Reshaping a nanobody against an Hpt domain protein

The starting design was a nanobody of 125 residues, modelled with its three CDR loops against a helical face of an Hpt domain-containing protein from Eubacteriales. Every structure and binding effect described here was computed, and none was measured.

Target sequence: MKFRDLLNEIILEPEVTLTRLGVPMPSIKRYILRFPADPSYAQLKTAIGSREPGAIYHAAHNFKGLCLNLGFTPLAAHCQQLCVYAKKKDLEACNHTFNSVQISYYKIITSIETYMQTASD

Starting binder: QVQLQESGGGLVQAGGSLRLSCAASGHTLSIQAMGWFRQAPGKEREFVGAIMWEIGSTSYADSVKDRFTISRDNAKNTVYLEMNNLKPEDTAVYYCAALLAAALYLLRQGRGNYWGQGTQVTVSS

Predicted starting complex, target first:
């Protein structure tokens, strides 16, 4: 599997993201491969478990920022939805929306894992 | 902040089976993956297998594929290694590791954030 195949799998509009970041491909590769090690998802999961709307808002906003920077647009949209529900203090909507965050997140994680097992570059 | 305790090791005849457990305590919500490793006398520690905590996907070393199975019990914060058709070359100290990243490839590279003390498995011929 080539790294560019991975990008096409996990980034909705790869050319838009690459142009916006404006950095060499080795730097993009480093950012993408570091994503599974970033603590933001685990911090959001912890905040959801705390049932504290303020904590959920801050963690979702932070994870949204990372996802936007990397072009994970559907995941970022779920994080934004979490921000909206956290501001309304609607914990049940937060929990339901977090299911969508998890699904989108683990699609990306699984794709990166598959790349790491089968990488040709 | 995370403590890991292996158990279930012992002496078993070749062809037999054994189940290891690794119980996690402390800040367990931060754990995203768990792995099993082994170190035979005079050899480097080697990867055995790993599991992604939340989704249950697994990865195994070729030497144990189809003989070993990793599973988890989220309620008990415990991961298991079920070892079947054991061979003398499976004799080793078995370690579990916890990873704070959702990256099984890091475990395959021998990287973990927290490690257990190990449990001895001895397979007699």
């Amino acid at each position: 599997m080539k790294f560019r195949d991975l990008l096409n799998e996990i980034i909705l509009e790869p050319e838009v993201t690459l142009t916006r970041l404006g950095v060499p491909m080795p730097s993009i590769k480093r950012y993408i491969l570091r994503f599974p090690a970033d603590p933001s998802y685990a911090q959001l999961k912890t905040a959801i478990g705390s049932r504290e709307p303020g904590a959920i808002y801050h963690a979702a906003h932070n994870f949204k920022g990372l996802c936007l920077n990397l072009g994970f647009t559907p995941l970022a949209a779920h994080c934004q939805q979490l921000c909206v529900y956290a501001k309304k203090k609607d914990l049940e909507a937060c929990n339901h929306t977090f299911n969508s965050v998890q699904i989108s997140y683990y699609k990306i994680i699984t794709s990166i894992e598959t790349y790491m097992q089968t990488a040709s570059d | 902040q995370v403590q890991l305790q292996e158990s279930g090791g012992g002496l078993v005849q070749a062809g037999g089976s054994l189940r290891l457990s690794c119980a996690a305590s402390g800040h367990t919500l931060s754990i995203q993956a768990m792995g099993w490793f082994r170190q035979a006398p005079g050899k480097e520690r080697e990867f055995v297998g790993a599991i992604m905590w939340e989704i249950g996907s697994t990865s195994y070393a070729d030497s144990v594929k189809d003989r070993f199975t990793i599973s988890r019990d989220n309620a008990k914060n415990t991961v298991y290694l079920e070892m079947n058709n054991l061979k003398p070359e499976d004799t080793a100290v078995y370690y579990c590791a916890a990873l704070l990243a959702a990256a099984l490839y890091l475990l395959r590279q021998g990287r973990g954030n927290y490690w257990g003390q190990g449990t001895q498995v001895t397979v007699s011929s």

Numbering runs sequentially along each chain, without an antibody scheme. In CDR2, Glu54 hydrogen-bonded to the target's Tyr41, Gln102 and Tyr106 and formed a salt bridge with its Lys45, while binder Met52 and Ile55 leaned on the same Tyr106. CDR3 ran past the target's Pro36, Ala37 and Ile109 to its Glu113 and Met116. From CDR1, Gln32 hydrogen-bonded to the target's Tyr105. Each design below was made from the incumbent, the best so far, and compared with it.

What Ile55Arg and Leu100Glu did to predicted binding was weaken it greatly. Binder Ile55 had rested against target Tyr106, while binder Leu100, in CDR3, had no steady contact. The variant could not be placed reliably. Losing a nonpolar partner for the tyrosine may have hurt, but either new charge could have been responsible.

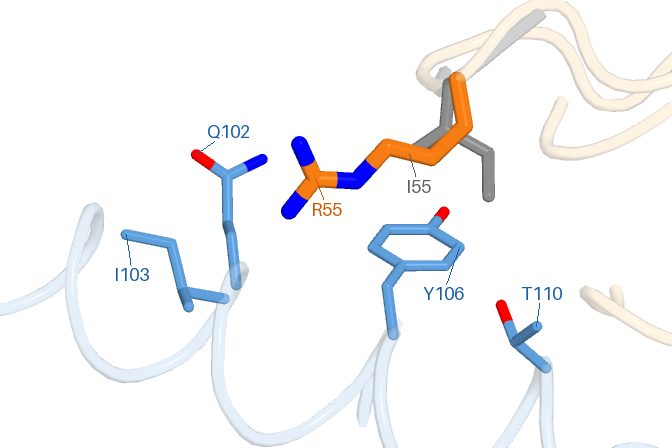
Ile55Arg near target Gln102, Tyr106 and Thr110, with the old side chain gray, the new one orange and target residues blue. Each close-up shows one of several predicted models, with close polar atoms joined by dashes; the discussion ignores those that don't recur across predictions.

Next came Ala101Gly, and the computed verdict was a roughly equivalent binder. The CDR3 alanine had touched target Ala37, whereas glycine only grazed target Pro36. That methyl group apparently contributed little, and the incumbent stayed.

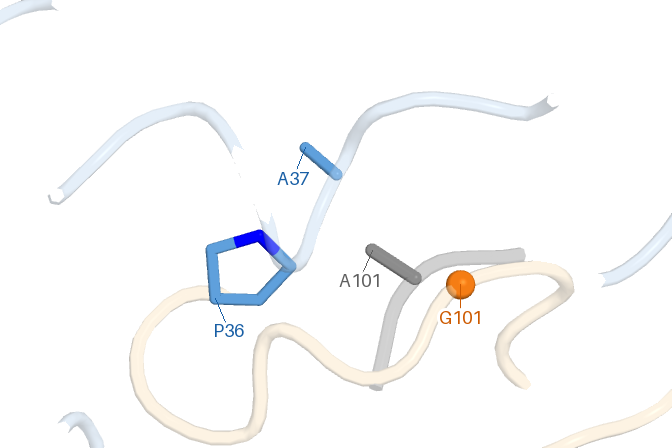
Ala101Gly beside target Pro36 and Ala37.

With Ile31Thr and Ala101Thr, predicted binding was better than the incumbent's. In CDR1, Ile31 had made no steady contact, but Thr31 hydrogen-bonded through its backbone to target Lys45. Binder Thr101 kept the contact with target Ala37. Since the new bond used the backbone, a subtle shift of the loop may have helped, though neither mutation was tested alone. Both were carried forward.

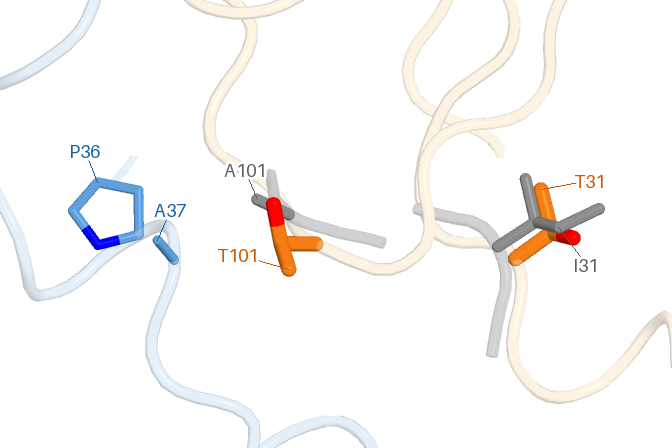
The Ala101Thr and Ile31Thr design, with target Pro36 and Ala37.

In the Thr101Val and Ala102Leu mutant, modelled binding was sharply diminished. Binder Val101 still met target Ala37, and Leu102 kept alanine's backbone hydrogen bond to target Pro36. Its side chain, however, lay against the target's Tyr105 and Tyr106 instead of Ile109. Despite gains elsewhere, binder Gln32 lost its hydrogen bonds to both tyrosines, and binder Leu29 lost a backbone bond to target Lys45. The larger leucine may have crowded CDR1 out of position.

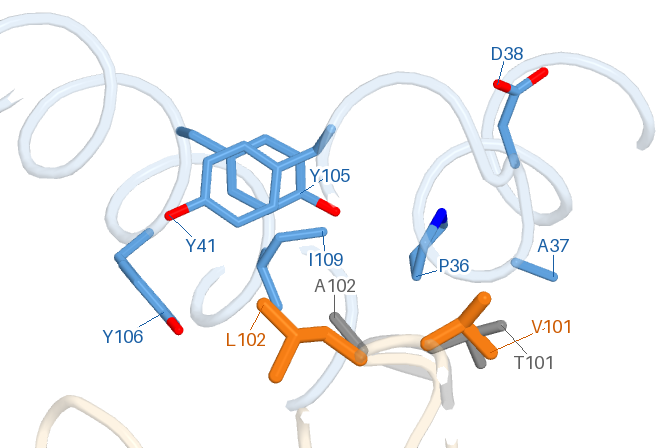
Ala102Leu and Thr101Val near target Pro36, Ala37, Tyr105, Tyr106 and Ile109.

Ala102Lys and Tyr105Ala modified CDR3, and predicted affinity fell steeply. Binder Ala102 had sat against target Ile109, while the binder's Tyr105 had hydrogen-bonded to the backbone of target Leu33 and touched target Met116. No dependable binding arrangement emerged. A long, charged chain in a nonpolar spot and the removal of an aromatic ring were both plausible causes.

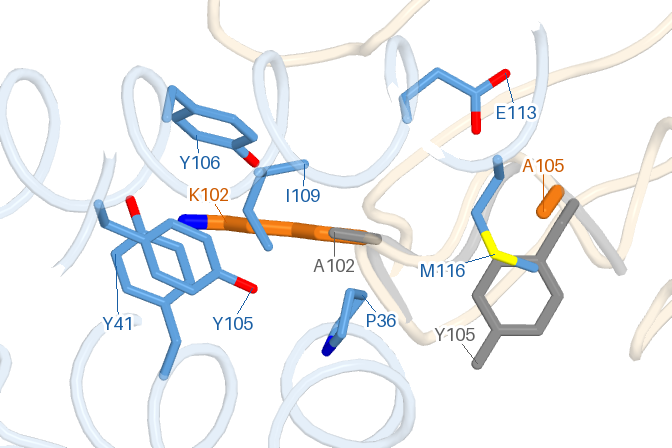
Ala102Lys and Tyr105Ala laid onto the earlier design's pose, near target Pro36, Ile109, Glu113 and Met116.

Gln32Asn weakened predicted binding. The CDR1 glutamine had hydrogen-bonded to the target's Tyr105 and Tyr106, but asparagine bonded to its Lys45 instead. One methylene shorter, the amide apparently no longer reached the tyrosines. New contacts from binder Met52 to target Ile109 and binder Tyr105 to target Pro36 did not compensate.

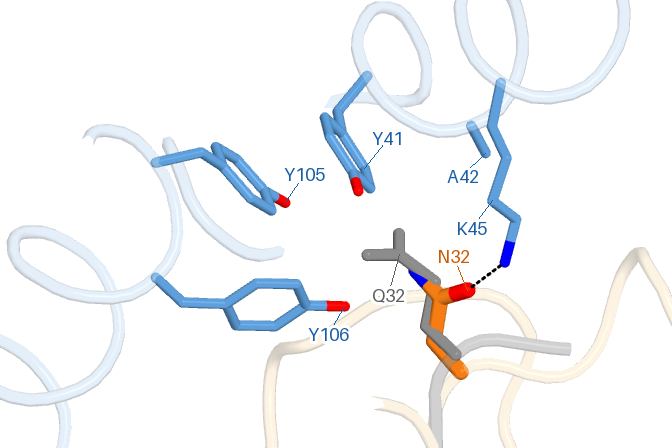
Gln32Asn among target Tyr41, Lys45, Tyr105 and Tyr106.

The effect of Glu54Leu was to weaken computed binding severely. The glutamate had tied together the target's Tyr41, Lys45, Gln102 and Tyr106, and with leucine the binder's position became uncertain. Leucine has comparable bulk but no charge or side-chain hydrogen bonding, so this single mutation suggested that the site needed polar chemistry.

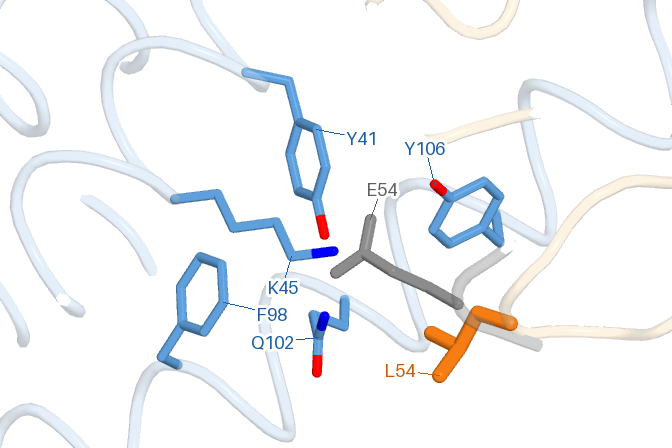
Glu54Leu facing target Tyr41, Lys45, Gln102 and Tyr106.

For Met52Tyr, the prediction was an improved binder. The CDR2 methionine had touched target Tyr106, and tyrosine spread across that residue, Ile109 and Thr110. Binder Gln32 also settled against target Tyr41, and binder Ser59 gained a hydrogen bond to target Gln117. A broad, rigid ring probably covered this stretch of helix better than a flexible chain. This became the incumbent.

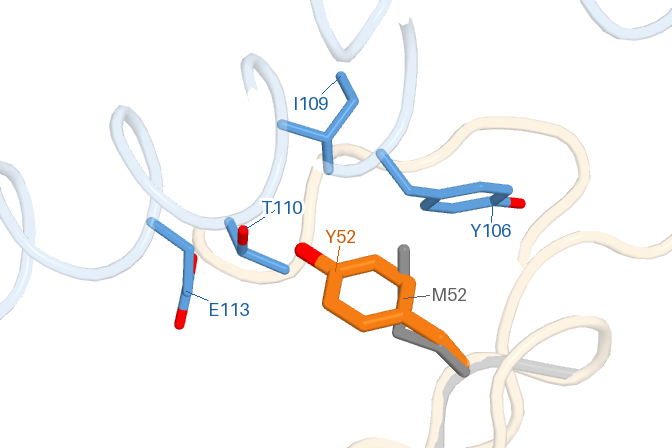
Met52Tyr against target Tyr106, Ile109 and Thr110.

Glu54Asp with Tyr105His was expected to bind about as well as the incumbent. Binder Asp54 kept the salt bridge to target Lys45 and the hydrogen bonds to target Tyr41 and Tyr106, though not the one to Gln102. Binder His105 gave up target Leu33 and Pro36, stayed against Met116 and hydrogen-bonded to Glu113. Binder Arg108 lost its salt bridge to that glutamate, and binder Leu29 and Ser59 lost their hydrogen bonds. A shorter acid seemed tolerable in this pairing, but neither mutation was kept.

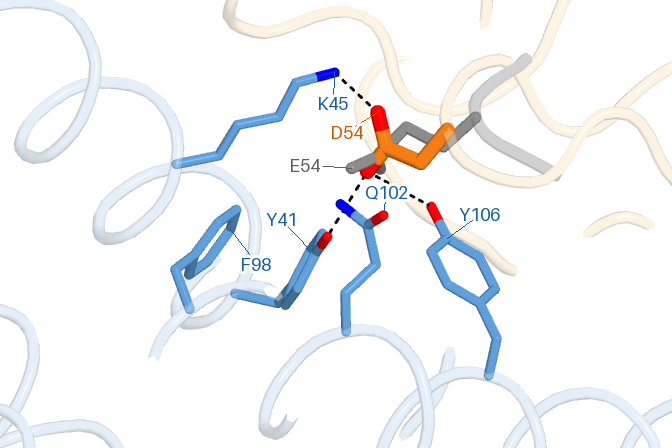
Glu54Asp near target Tyr41, Lys45, Gln102 and Tyr106.

The Ala102Leu and Tyr105Phe mutant showed greatly diminished binding in the model. Binder Leu102 kept alanine's contacts and again reached target Tyr106. Binder Phe105, lacking a hydroxyl, lost the bond to target Leu33 and the contact with Pro36, but stayed against Met116 and made a backbone bond to Glu113. Binder Leu29 and Gln32 lost contacts once more. That repetition pointed to crowding by leucine, although the missing hydroxyl may also have mattered.

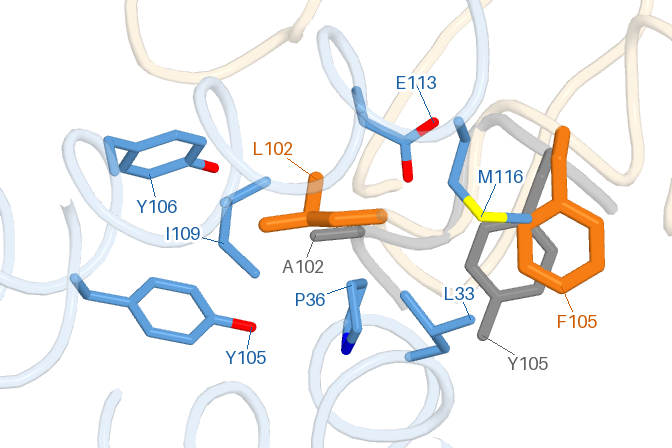
Ala102Leu and Tyr105Phe near target Leu33, Pro36, Tyr106, Ile109 and Met116.

Through Gln32Leu and Ala33Ile, CDR1 was altered, and predicted affinity rose. Binder Leu32 gave up glutamine's hydrogen bonds to the target's Tyr105 and Tyr106 but kept its contacts with Tyr41 and Ala42. Binder residue 33 had no steady contact before or after. The hydrogen bond to target Gln117 passed from binder Ser59 to Arg108. The contacts did not fully explain the gain: leucine may have suited the nonpolar patch, or isoleucine may have supported the loop. Both joined the incumbent.

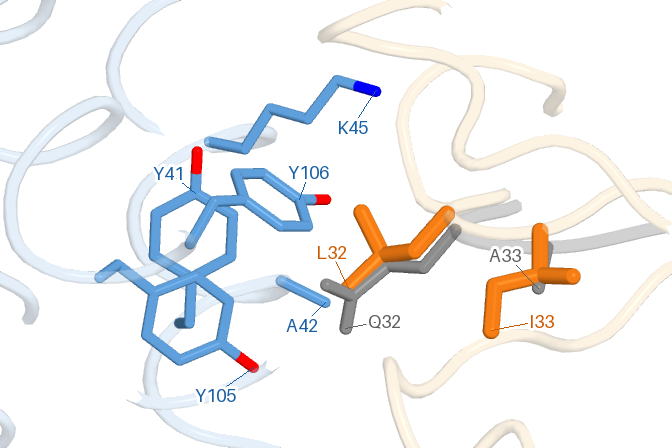
The Gln32Leu and Ala33Ile design, with target Tyr41, Ala42, Tyr105 and Tyr106.

Leu100Trp and Ala102Phe greatly weakened predicted binding. Binder Leu100 had only brushed target Ala42, and binder Ala102 had nestled against the target's Tyr105 and Ile109. With both rings added, no convincing complex formed. Too much bulk at binder position 102 would fit the earlier designs, but the tryptophan could have contributed too.

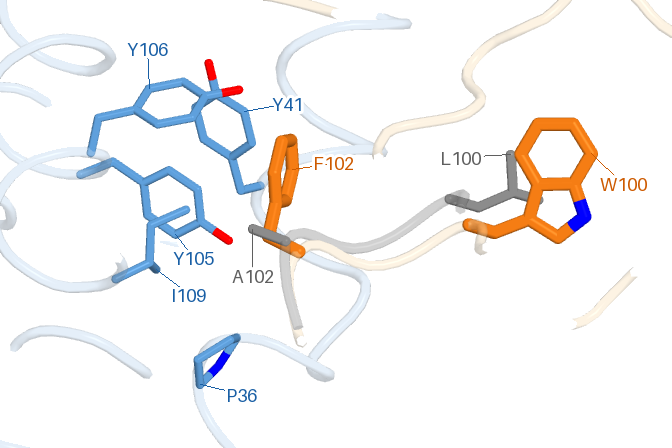
Ala102Phe and Leu100Trp near target Pro36, Tyr41, Tyr105 and Ile109.

What Glu54Ile and Leu104Ala did was cut computed binding sharply. Binder Glu54 had held its hydrogen-bond network, and Leu104, in CDR3, had lain against target Glu113. The variant's placement was unreliable. Isoleucine, like leucine before it, could not replace those bonds, which may have been enough to explain the result. The cost of trimming Leu104 remained unknown.

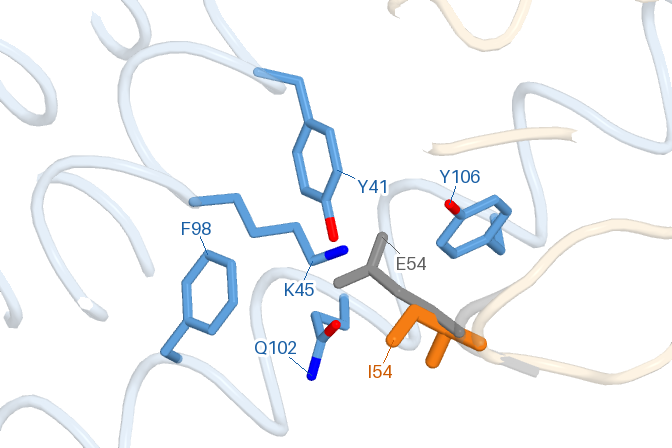
Glu54Ile facing target Tyr41, Lys45, Gln102 and Tyr106.

For Leu100Tyr with Thr101Asn, the modelled verdict was a badly impaired binder. The original CDR3 residues had lightly met target Ala42 and rested on target Ala37, respectively, and the variant found no clear seat. Those modest contacts hardly explained so large a loss, so a change in the loop's shape was one possibility.

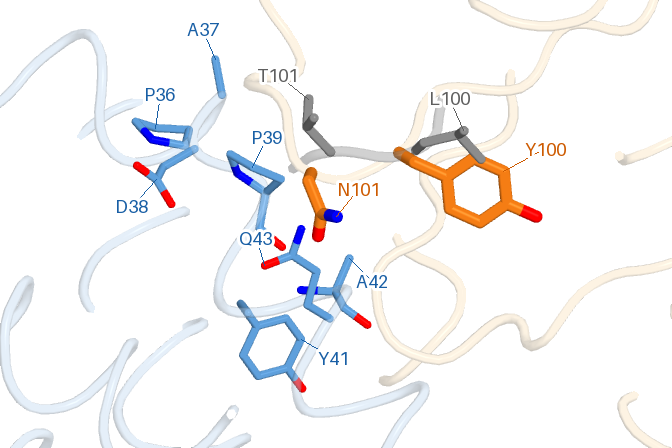
Thr101Asn and Leu100Tyr laid onto the earlier design's pose, near target Ala37, Tyr41 and Ala42.

With Tyr52Thr and Glu54Thr, binding was predicted to be far worse than the incumbent's. Binder Tyr52 had covered target Tyr106 and Ile109, beside the hydrogen bonds of binder Glu54. No trustworthy arrangement remained. Threonine probably offered too little surface at the first position, and too little reach and no charge at the second.

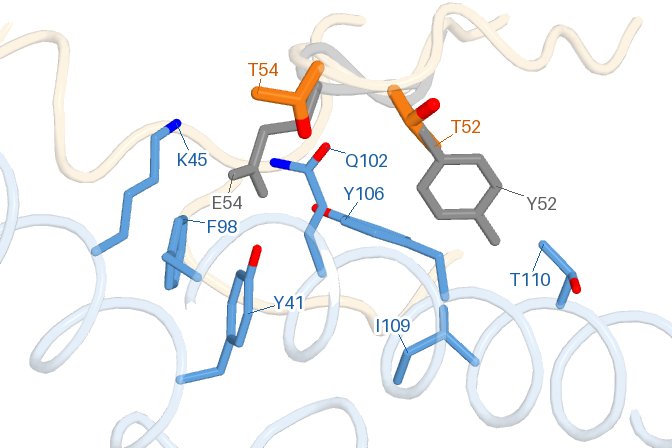
Glu54Thr and Tyr52Thr laid onto the earlier design's pose, near target Tyr41, Lys45, Tyr106 and Ile109.

The best design overall carried Ile31Thr, Gln32Leu, Ala33Ile, Met52Tyr and Ala101Thr. It was predicted to bind far better than the start, with a confidently modelled interface.

Final binder: QVQLQESGGGLVQAGGSLRLSCAASGHTLSTLIMGWFRQAPGKEREFVGAIYWEIGSTSYADSVKDRFTISRDNAKNTVYLEMNNLKPEDTAVYYCAALLTAALYLLRQGRGNYWGQGTQVTVSS

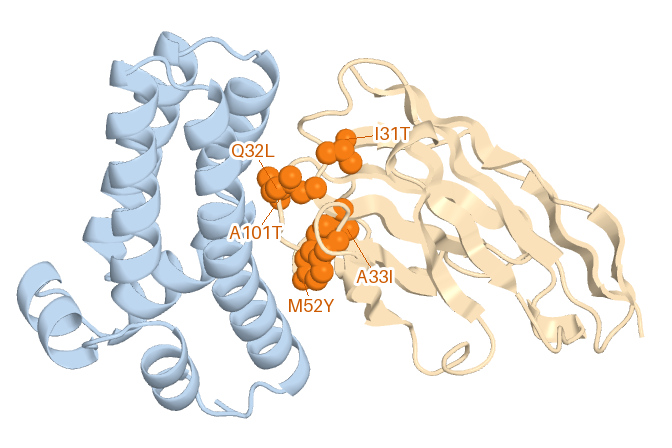
The whole final complex, with the target pale blue, the binder pale orange and side chains that differ from the start as orange spheres.

Against this target, the predictions favored an acid at binder position 54, hydrogen-bonding among the target's Tyr41, Gln102 and Tyr106, close to Lys45. They favored tyrosine at binder 52 over target Tyr106 and Ile109, with Ile55 alongside. In CDR1, they favored backbone bonds to target Lys45 from binder 29 and 31, and Leu32, paired with Ile33, against target Tyr41 and Ala42.

In CDR3, the favored arrangement had small residues at binder 101 to 103, keeping the backbone close to target Pro36 and Ala37. Binder Leu104, Tyr105 and Arg108 covered the patch around target Glu113, Met116 and Gln117. The clearest things to avoid were a nonpolar residue at binder 54 and asparagine at 32. Enlarging Ala102 or replacing Leu100 also always came with large predicted losses, though only ever alongside a second mutation.